Target, a DUF2218 domain-containing protein from Pseudokineococcus: MGTTSQTTISSSSPLAPDVLVQRLVQALHGAAEVASNEDRTTLVFPPPASPVGDGPVGSAHLQAGAETVVVDCTAPDSEELSRVEDLLTTRLRTVDQAAADAVVWRRHE

Starting nanobody: QVQLQESGGGLVQAGGSLRLSCAVSGISISNYDMYWYRQAPGKQRELVAIIDTYGDRYYADSAKGRFTISRDNTKNTVYLQMDNLKPEDTAVYYCNAYSSSSTYWGQGTQVTVSS

The predicted pose of the binder on its target:
């Protein structure tokens, strides 16, 4: 249900993939609800309990592998999906500019 | 019409356990990510746990290792098993059903943990 996309981030800095995830979550301060398990971090936009915000509507999963972070986004439609992608890319740029500049989102059918 | 009805709250001593239930009618939870939130007096409502449509479970740091979310799609019910309870867990607990097209909240159940 809804529209999905994915990117794979290769860190261009000495940051390990799990550290990159932590930094990106910090850069998203207040923009998403965050929860995690051993394998993945999930982000929900906007935080369901927040009455305030003009941010995107959707969700993302971040999975740190050995050398990369896989990001899966989901949103109600293509417009909201673009807003989630743009927010994540913008915030990634504050953490790792080269990685953010190389991001390519691949839409799923 | 959609209803989410929490139950299972109450008074328990620290170290004890409670199991919360969220019975849902009007929608099938199989199509929804299901959430537990809580709100203590004077504090913001905060996330506790998520179980997605695939059954993958996620927790806030405050809940990891002590709480377990689960779902039973055939009973249209979500659960929160809370173990090793602490006074800091005292709050009203809410369930929430989320999808890309809609969101629904329950009315909450009070959990009080005495020392």
């Amino acid at each position: 249900m809804g529209t999905t996309s994915q990117t794979t981030i290769s860190s261009s800095s000495p940051l390990a993939p799990d550290v990159l995830v932590q930094r990106l979550v910090q850069a998203l301060h207040g923009a998403a609800e965050v929860a995690s398990n051993e394998d993945r971090t999930t982000l929900v936009f906007p935080p369901p309990a927040s009455p305030v915000g003009d941010g995107p509507v959707g969700s993302a999963h971040l999975q740190a592998g050995a050398e990369t972070v896989v990001v899966d986004c989901t949103a109600p439609d293509s417009e909201e999906l673009s807003r989630v992608e743009d927010l994540l890319t913008t915030r990634l740029r504050t953490v790792d500019q080269a990685a953010a500049d190389a991001v390519v989102w691949r839409r799923h059918e | 019409q959609v209803q989410l009805q929490e139950s299972g709250g109450g008074l328990v001593q620290a170290g004890g356990s409670l199991r919360l239930s969220c019975a849902v009618s009007g929608i099938s939870i199989s199509n929804y990510d299901m959430y537990w939130y809580r709100q203590a007096p004077g504090k913001q409502r905060e996330l506790v746990a998520i179980i997605d449509t695939y059954g993958d479970r996620y927790y806030a740091d405050s809940a990891k290792g002590r709480f377990t979310i689960s779902r039973d799609n055939t009973k249209n019910t979500v659960y929160l098993q809370m173990d090793n309870l602490k006074p800091e867990d005292t709050a009203v607990y809410y369930c929430n059903a989320y999808s890309s097209s809609s969101t629904y909240w329950g009315q909450g159940t009070q959990v009080t943990v005495s020392s």

The site spanned the target's strand residues E33, A35, S36, R40, T42, V44 and H61, along with loop residues including N37, P48, A49 and P76. The nanobody's CDR2 lay along the strands, its framework met target P48 and A49, and CDR3 reached target P76. Numbering is sequential along each chain and follows no antibody scheme. All structures and binding effects here were computed, and only experiments could confirm them.

The first mutant, I50M, changed a CDR2 residue that rested on target A35. Benchmarked against the parent, meaning the best design so far, it ranked far lower for predicted binding. No reliable pose emerged, so the cause is uncertain, but a compact, branched side chain may fit here better than a long, flexible one.

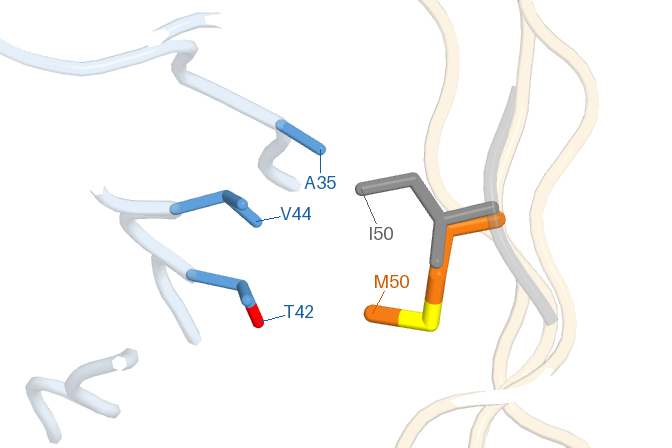
I50M near target A35, T42 and V44, with the old side chain gray, the new one orange and target residues blue. Here and below, any dashes link polar atoms that lie close in one sampled model; the discussion ignores those that don't recur across predictions.

Y98F removed the hydroxyl from a CDR3 tyrosine that grazed target F45, V57 and G58. With this mutation, modelled affinity was roughly preserved, and the parent stayed. F98 made no consistent contact, suggesting that those glancing contacts had contributed little.

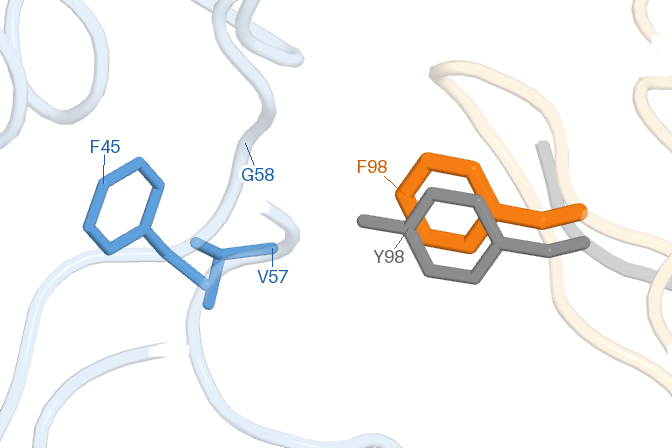
Y98F near target F45, V57 and G58.

Y58D replaced a CDR2 ring that lay across target A35, S36, N37, R40, T42 and H61 and hydrogen-bonded to R40. Against the parent, it about tied on predicted affinity and was not kept. D58 still packed against target A35 and S36, hydrogen-bonded to N37 and T42, and formed a salt bridge with R40. These polar bonds probably offset the lost ring.

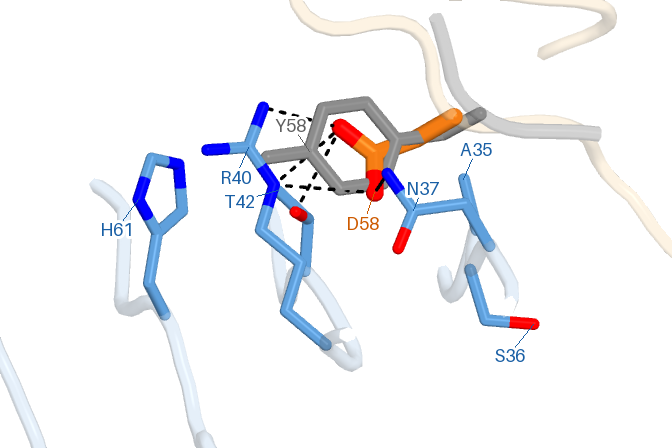
Y58D among target A35, S36, N37, R40, T42 and H61.

R57H altered a CDR2 residue whose backbone hydrogen-bonded to target N37. The mutant ranked below the parent for computed binding and could not be placed with confidence. Histidine offers the same backbone groups, so that contact does not explain the loss.

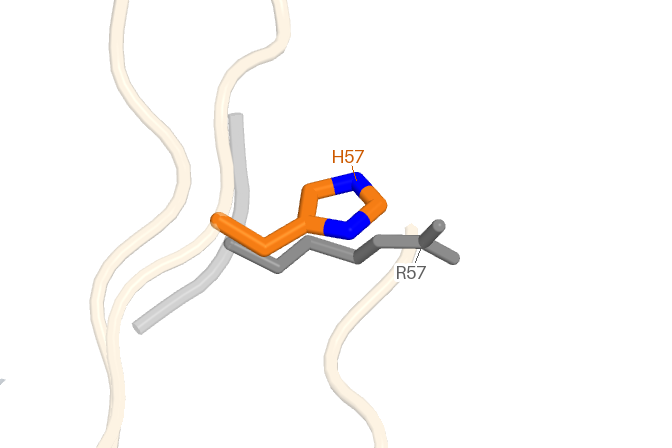
R57H, with no target residue close enough to draw.

Y58H put a smaller, more polar ring in place of the tyrosine that covered the target strands and bonded to R40. With this change, predicted affinity fell steeply, and no dependable pose remained. Perhaps histidine supplied neither tyrosine's broad packing nor the negative charge with which aspartate had compensated.

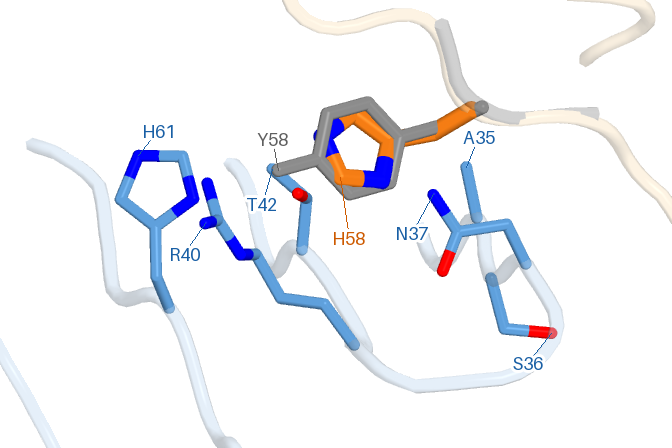
Y58H among target A35, S36, N37, R40, T42 and H61.

D56N neutralized the CDR2 aspartate that formed a salt bridge with target R40. It finished about level with the parent on modelled affinity and was not carried forward. N56 only brushed R40, so the bridge apparently added little, as is common for charge pairs exposed to water.

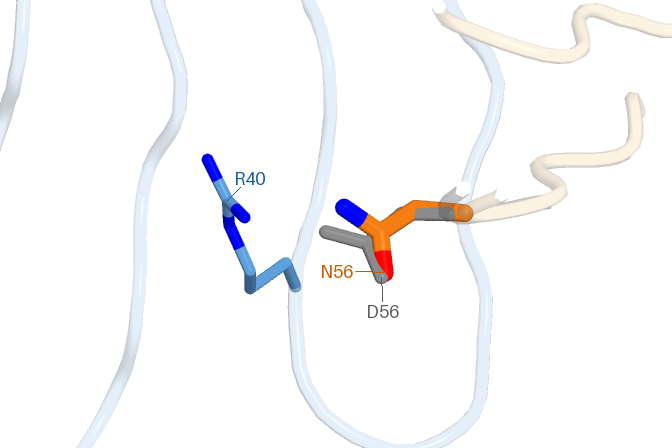
D56N beside target R40.

Y59K changed the CDR2 residue that shared a backbone-to-backbone hydrogen bond with target S36. Compared with the parent, it ranked lower for predicted binding, and its pose was uncertain. The bond needs no particular side chain, but tyrosine may have helped hold the backbone in position.

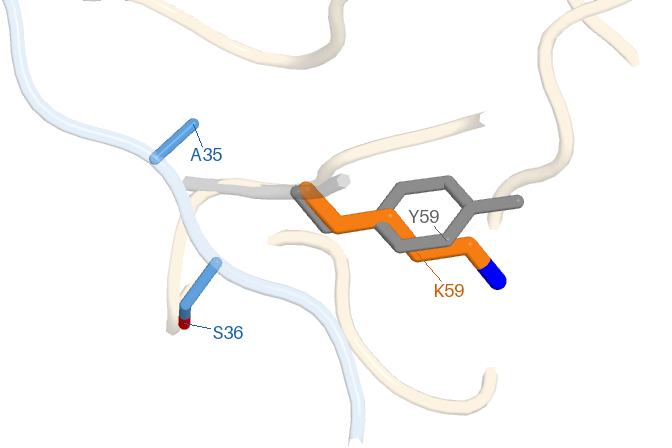
Y59K beside target A35 and S36.

Y58V exchanged the tyrosine spanning the target strands for a small, branched side chain. Computed affinity held about steady, leaving the parent in place. V58 retained packing against target A35, S36 and N37, while binder S100 gained a hydrogen bond to the backbone of target G2. That bond and valine's preference for strands may have made up for the smaller footprint.

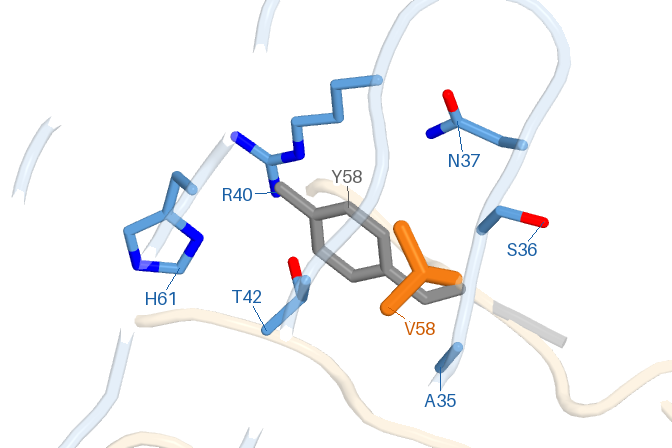
Y58V with target A35, S36, N37, R40, T42 and H61.

I50D/Y59W/S101A changed the residue on target A35, the backbone partner of target S36, and a CDR3 serine with no stable contact. It lost heavily to the parent on predicted affinity and gave no trustworthy pose. Placing a charge against nonpolar A35 was a plausible cause, although none of these mutations was tested alone.

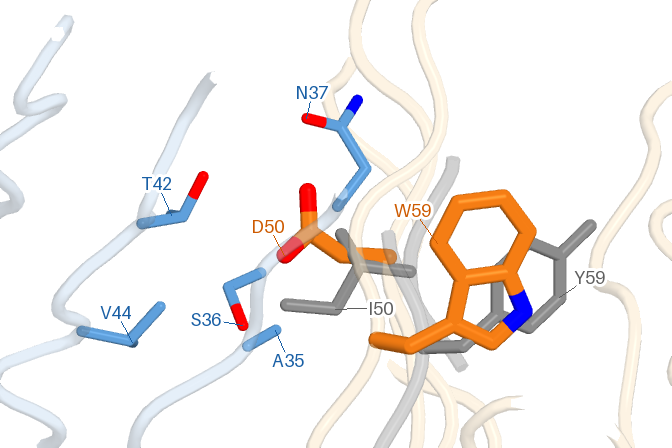
Y59W and I50D near target A35, S36, N37, T42 and V44.

D52S/S100G/S101Y changed a CDR2 aspartate that skimmed target R40, the CDR3 serine against target P76, and its unengaged neighbor. Benchmarked against the parent, it ranked higher for predicted binding and became the new parent. Y101 now lay on target P76, G100 lightly touched V57, and S52 had no regular partner. Aromatic rings stack well on proline, and glycine may have let the loop adjust, but the credit belonged to the combination.

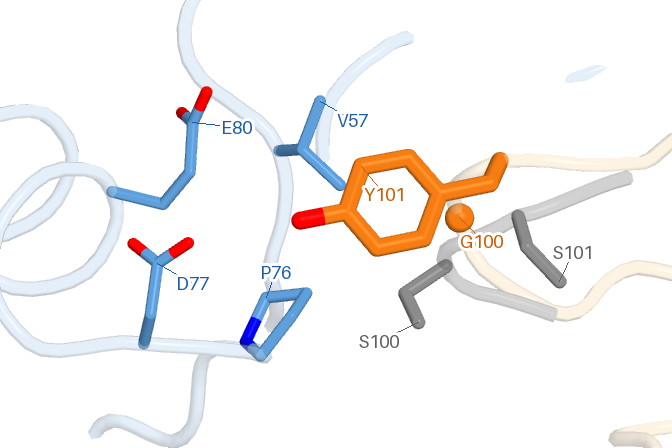
S100G and S101Y near target V57, P76, D77 and E80, with the old binder laid onto the new pose.

N96H/Y101L/T103D replaced the ring on target P76 and two CDR3 residues at the fringe of target P48. With these mutations, modelled affinity dropped sharply. No convincing pose was found, so loss of the ring could not be separated from added bulk or charge near P48.

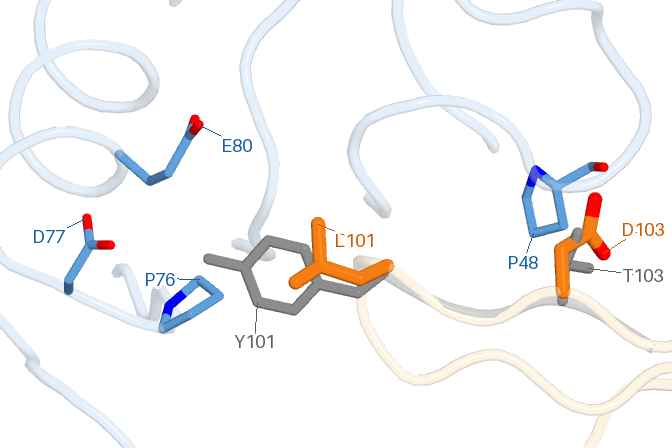
Y101L and T103D near target P48, P76, D77 and E80, with the mutant laid onto the parent's pose.

Y101F removed only the hydroxyl from the ring on target P76. Against the parent, it lost on computed affinity. F101 still packed against P76, which suggested that the hydroxyl mattered, though the parent's contacts did not show why.

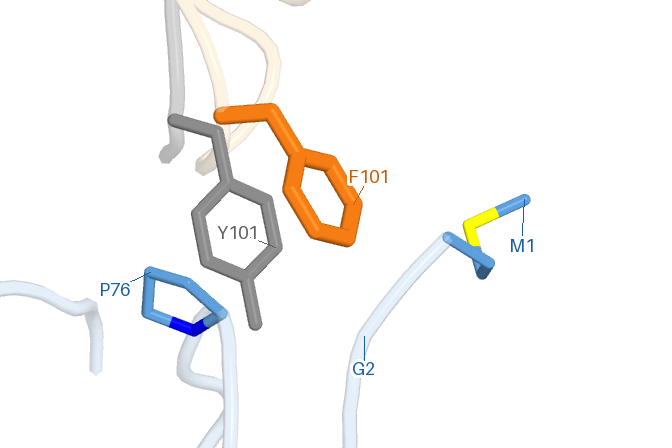
Y101F near target M1, G2 and P76, with the old binder laid onto the new pose.

Y98R replaced a tyrosine that, in this parent, packed against target V44 and P48 and hydrogen-bonded to the backbone of F45 and P46. The mutant ranked far higher for predicted binding and took over as parent. R98 itself only grazed target V44, F45 and P46, but binder Y101 gained packing against target D77 and E80 and a hydrogen bond to D77. The benefit was probably indirect, with the exchange letting CDR3 seat Y101 more fully.

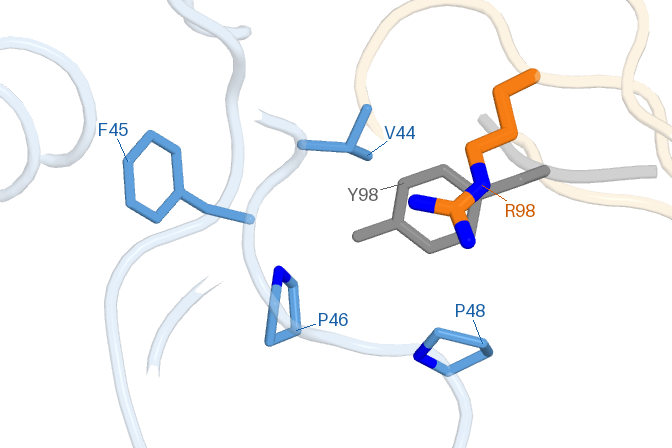
Y98R beside target V44, F45, P46 and P48.

S52D/G100E/Y101S changed a serine without contacts, a glycine near target V57 and P76, and the tyrosine now lodged against V57, P76, D77 and E80. With this set, predicted affinity fell. E100 packed against target M1 and G2 and bonded to their backbone, D52 brushed R40, and S101 held no lasting contact. The new hold on the target's N-terminus apparently could not replace the tyrosine's.

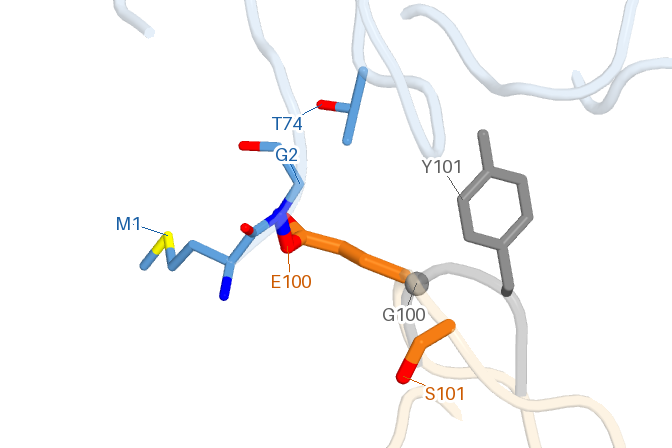
Y101S and G100E near target M1, G2 and T74, with the old binder laid onto the new pose.

T103Q lengthened a CDR3 side chain that had no consistent contact with the target. It won against the parent on modelled affinity and was carried forward. Q103 made no steady contact either, leaving the gain unexplained by the interface, though an effect on loop shape was possible.

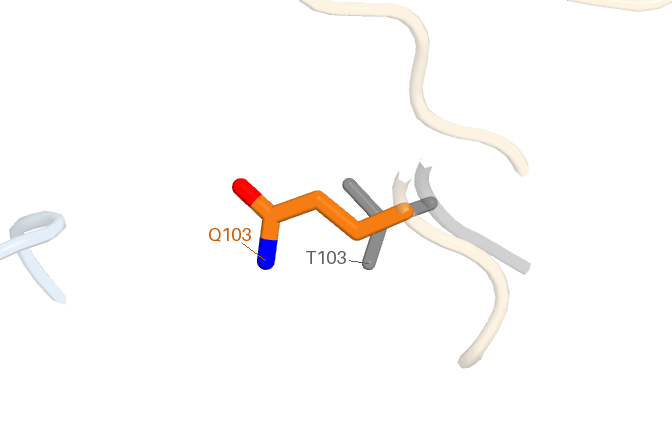
T103Q, with no target residue close enough to draw.

Y101H shrank the ring that packed against target V57, P76, D77 and E80 and hydrogen-bonded to D77. Set beside the parent, it ranked lower for computed binding. H101 kept the P76 contact and the D77 bond but lost the remaining packing, so tyrosine's greater reach probably counted too.

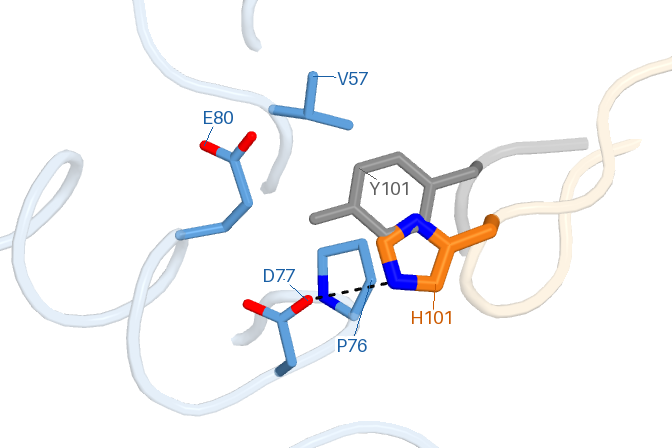
Y101H among target V57, P76, D77 and E80.

D56E/G100D/Y101S altered the salt-bridge partner of target R40, the glycine near target V57 and P76, and the tyrosine spanning V57, P76, D77 and E80. With these mutations, predicted affinity fell far below the parent's. E56 preserved the bridge and D100 lay against target M1 and G2, but S101 was disengaged. Losing the tyrosine was again a likely contributor, although the other mutations may have added to the cost.

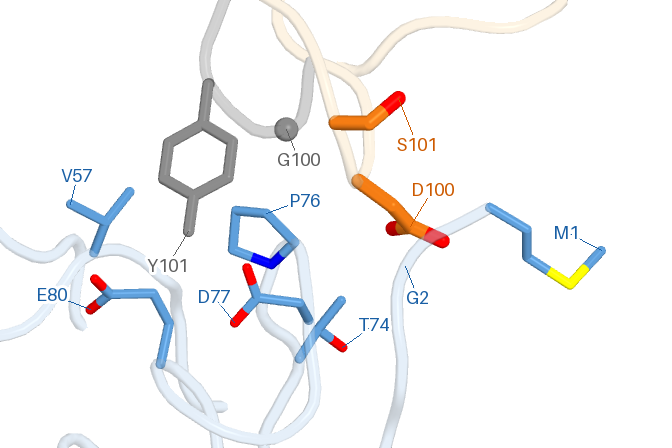
G100D and Y101S near target M1, G2, V57, T74, P76, D77 and E80.

The best design carried D52S/Y98R/S100G/S101Y/T103Q. It ranked far above the start for predicted binding, and its interface was modelled with confidence.

Final nanobody: QVQLQESGGGLVQAGGSLRLSCAVSGISISNYDMYWYRQAPGKQRELVAIISTYGDRYYADSAKGRFTISRDNTKNTVYLQMDNLKPEDTAVYYCNARSGYSQYWGQGTQVTVSS

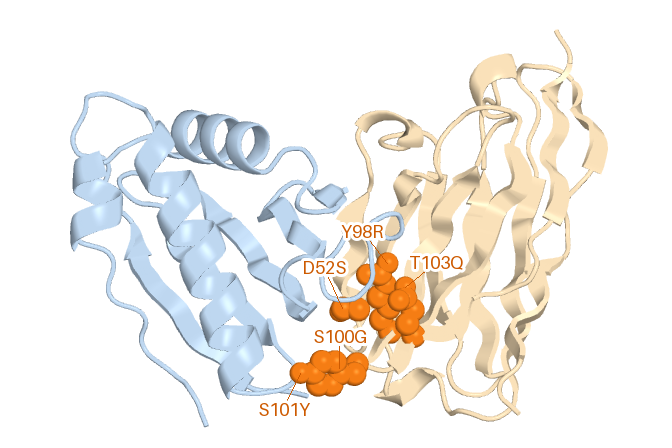
The final complex, with the target pale blue, the binder pale orange and side chains that differ from the start as orange spheres.

The predictions favored a binder that held both the target's strands and the patch around P76. On that patch they preferred tyrosine at binder position 101, with its ring against target V57, P76, D77 and E80 and a hydrogen bond to D77. Phenylalanine and histidine each fell short, as did combinations containing leucine or serine. Binder R98 and Q103 were favored despite little direct contact, while S52 and G100 were supported only as part of a combination.

On the strands, the favored arrangement kept binder I50 against target A35, and binder R57 and Y59 making backbone bonds to target N37 and S36. Methionine at 50, histidine at 57 and lysine at 59 were all disfavored. Position 58 accepted tyrosine, aspartate or valine but not histidine, and the charge at 56 appeared dispensable in the starting design. The remaining contacts were never varied: binder Y35 on target V44, Y37 and W105 on P48, Y37 and L47 on E33, and K64 on S36. Overall, the predictions favored preserving I50, R57 and Y59, tuning CDR3 around Y101, and avoiding any trade of that tyrosine for contacts with the target's N-terminus.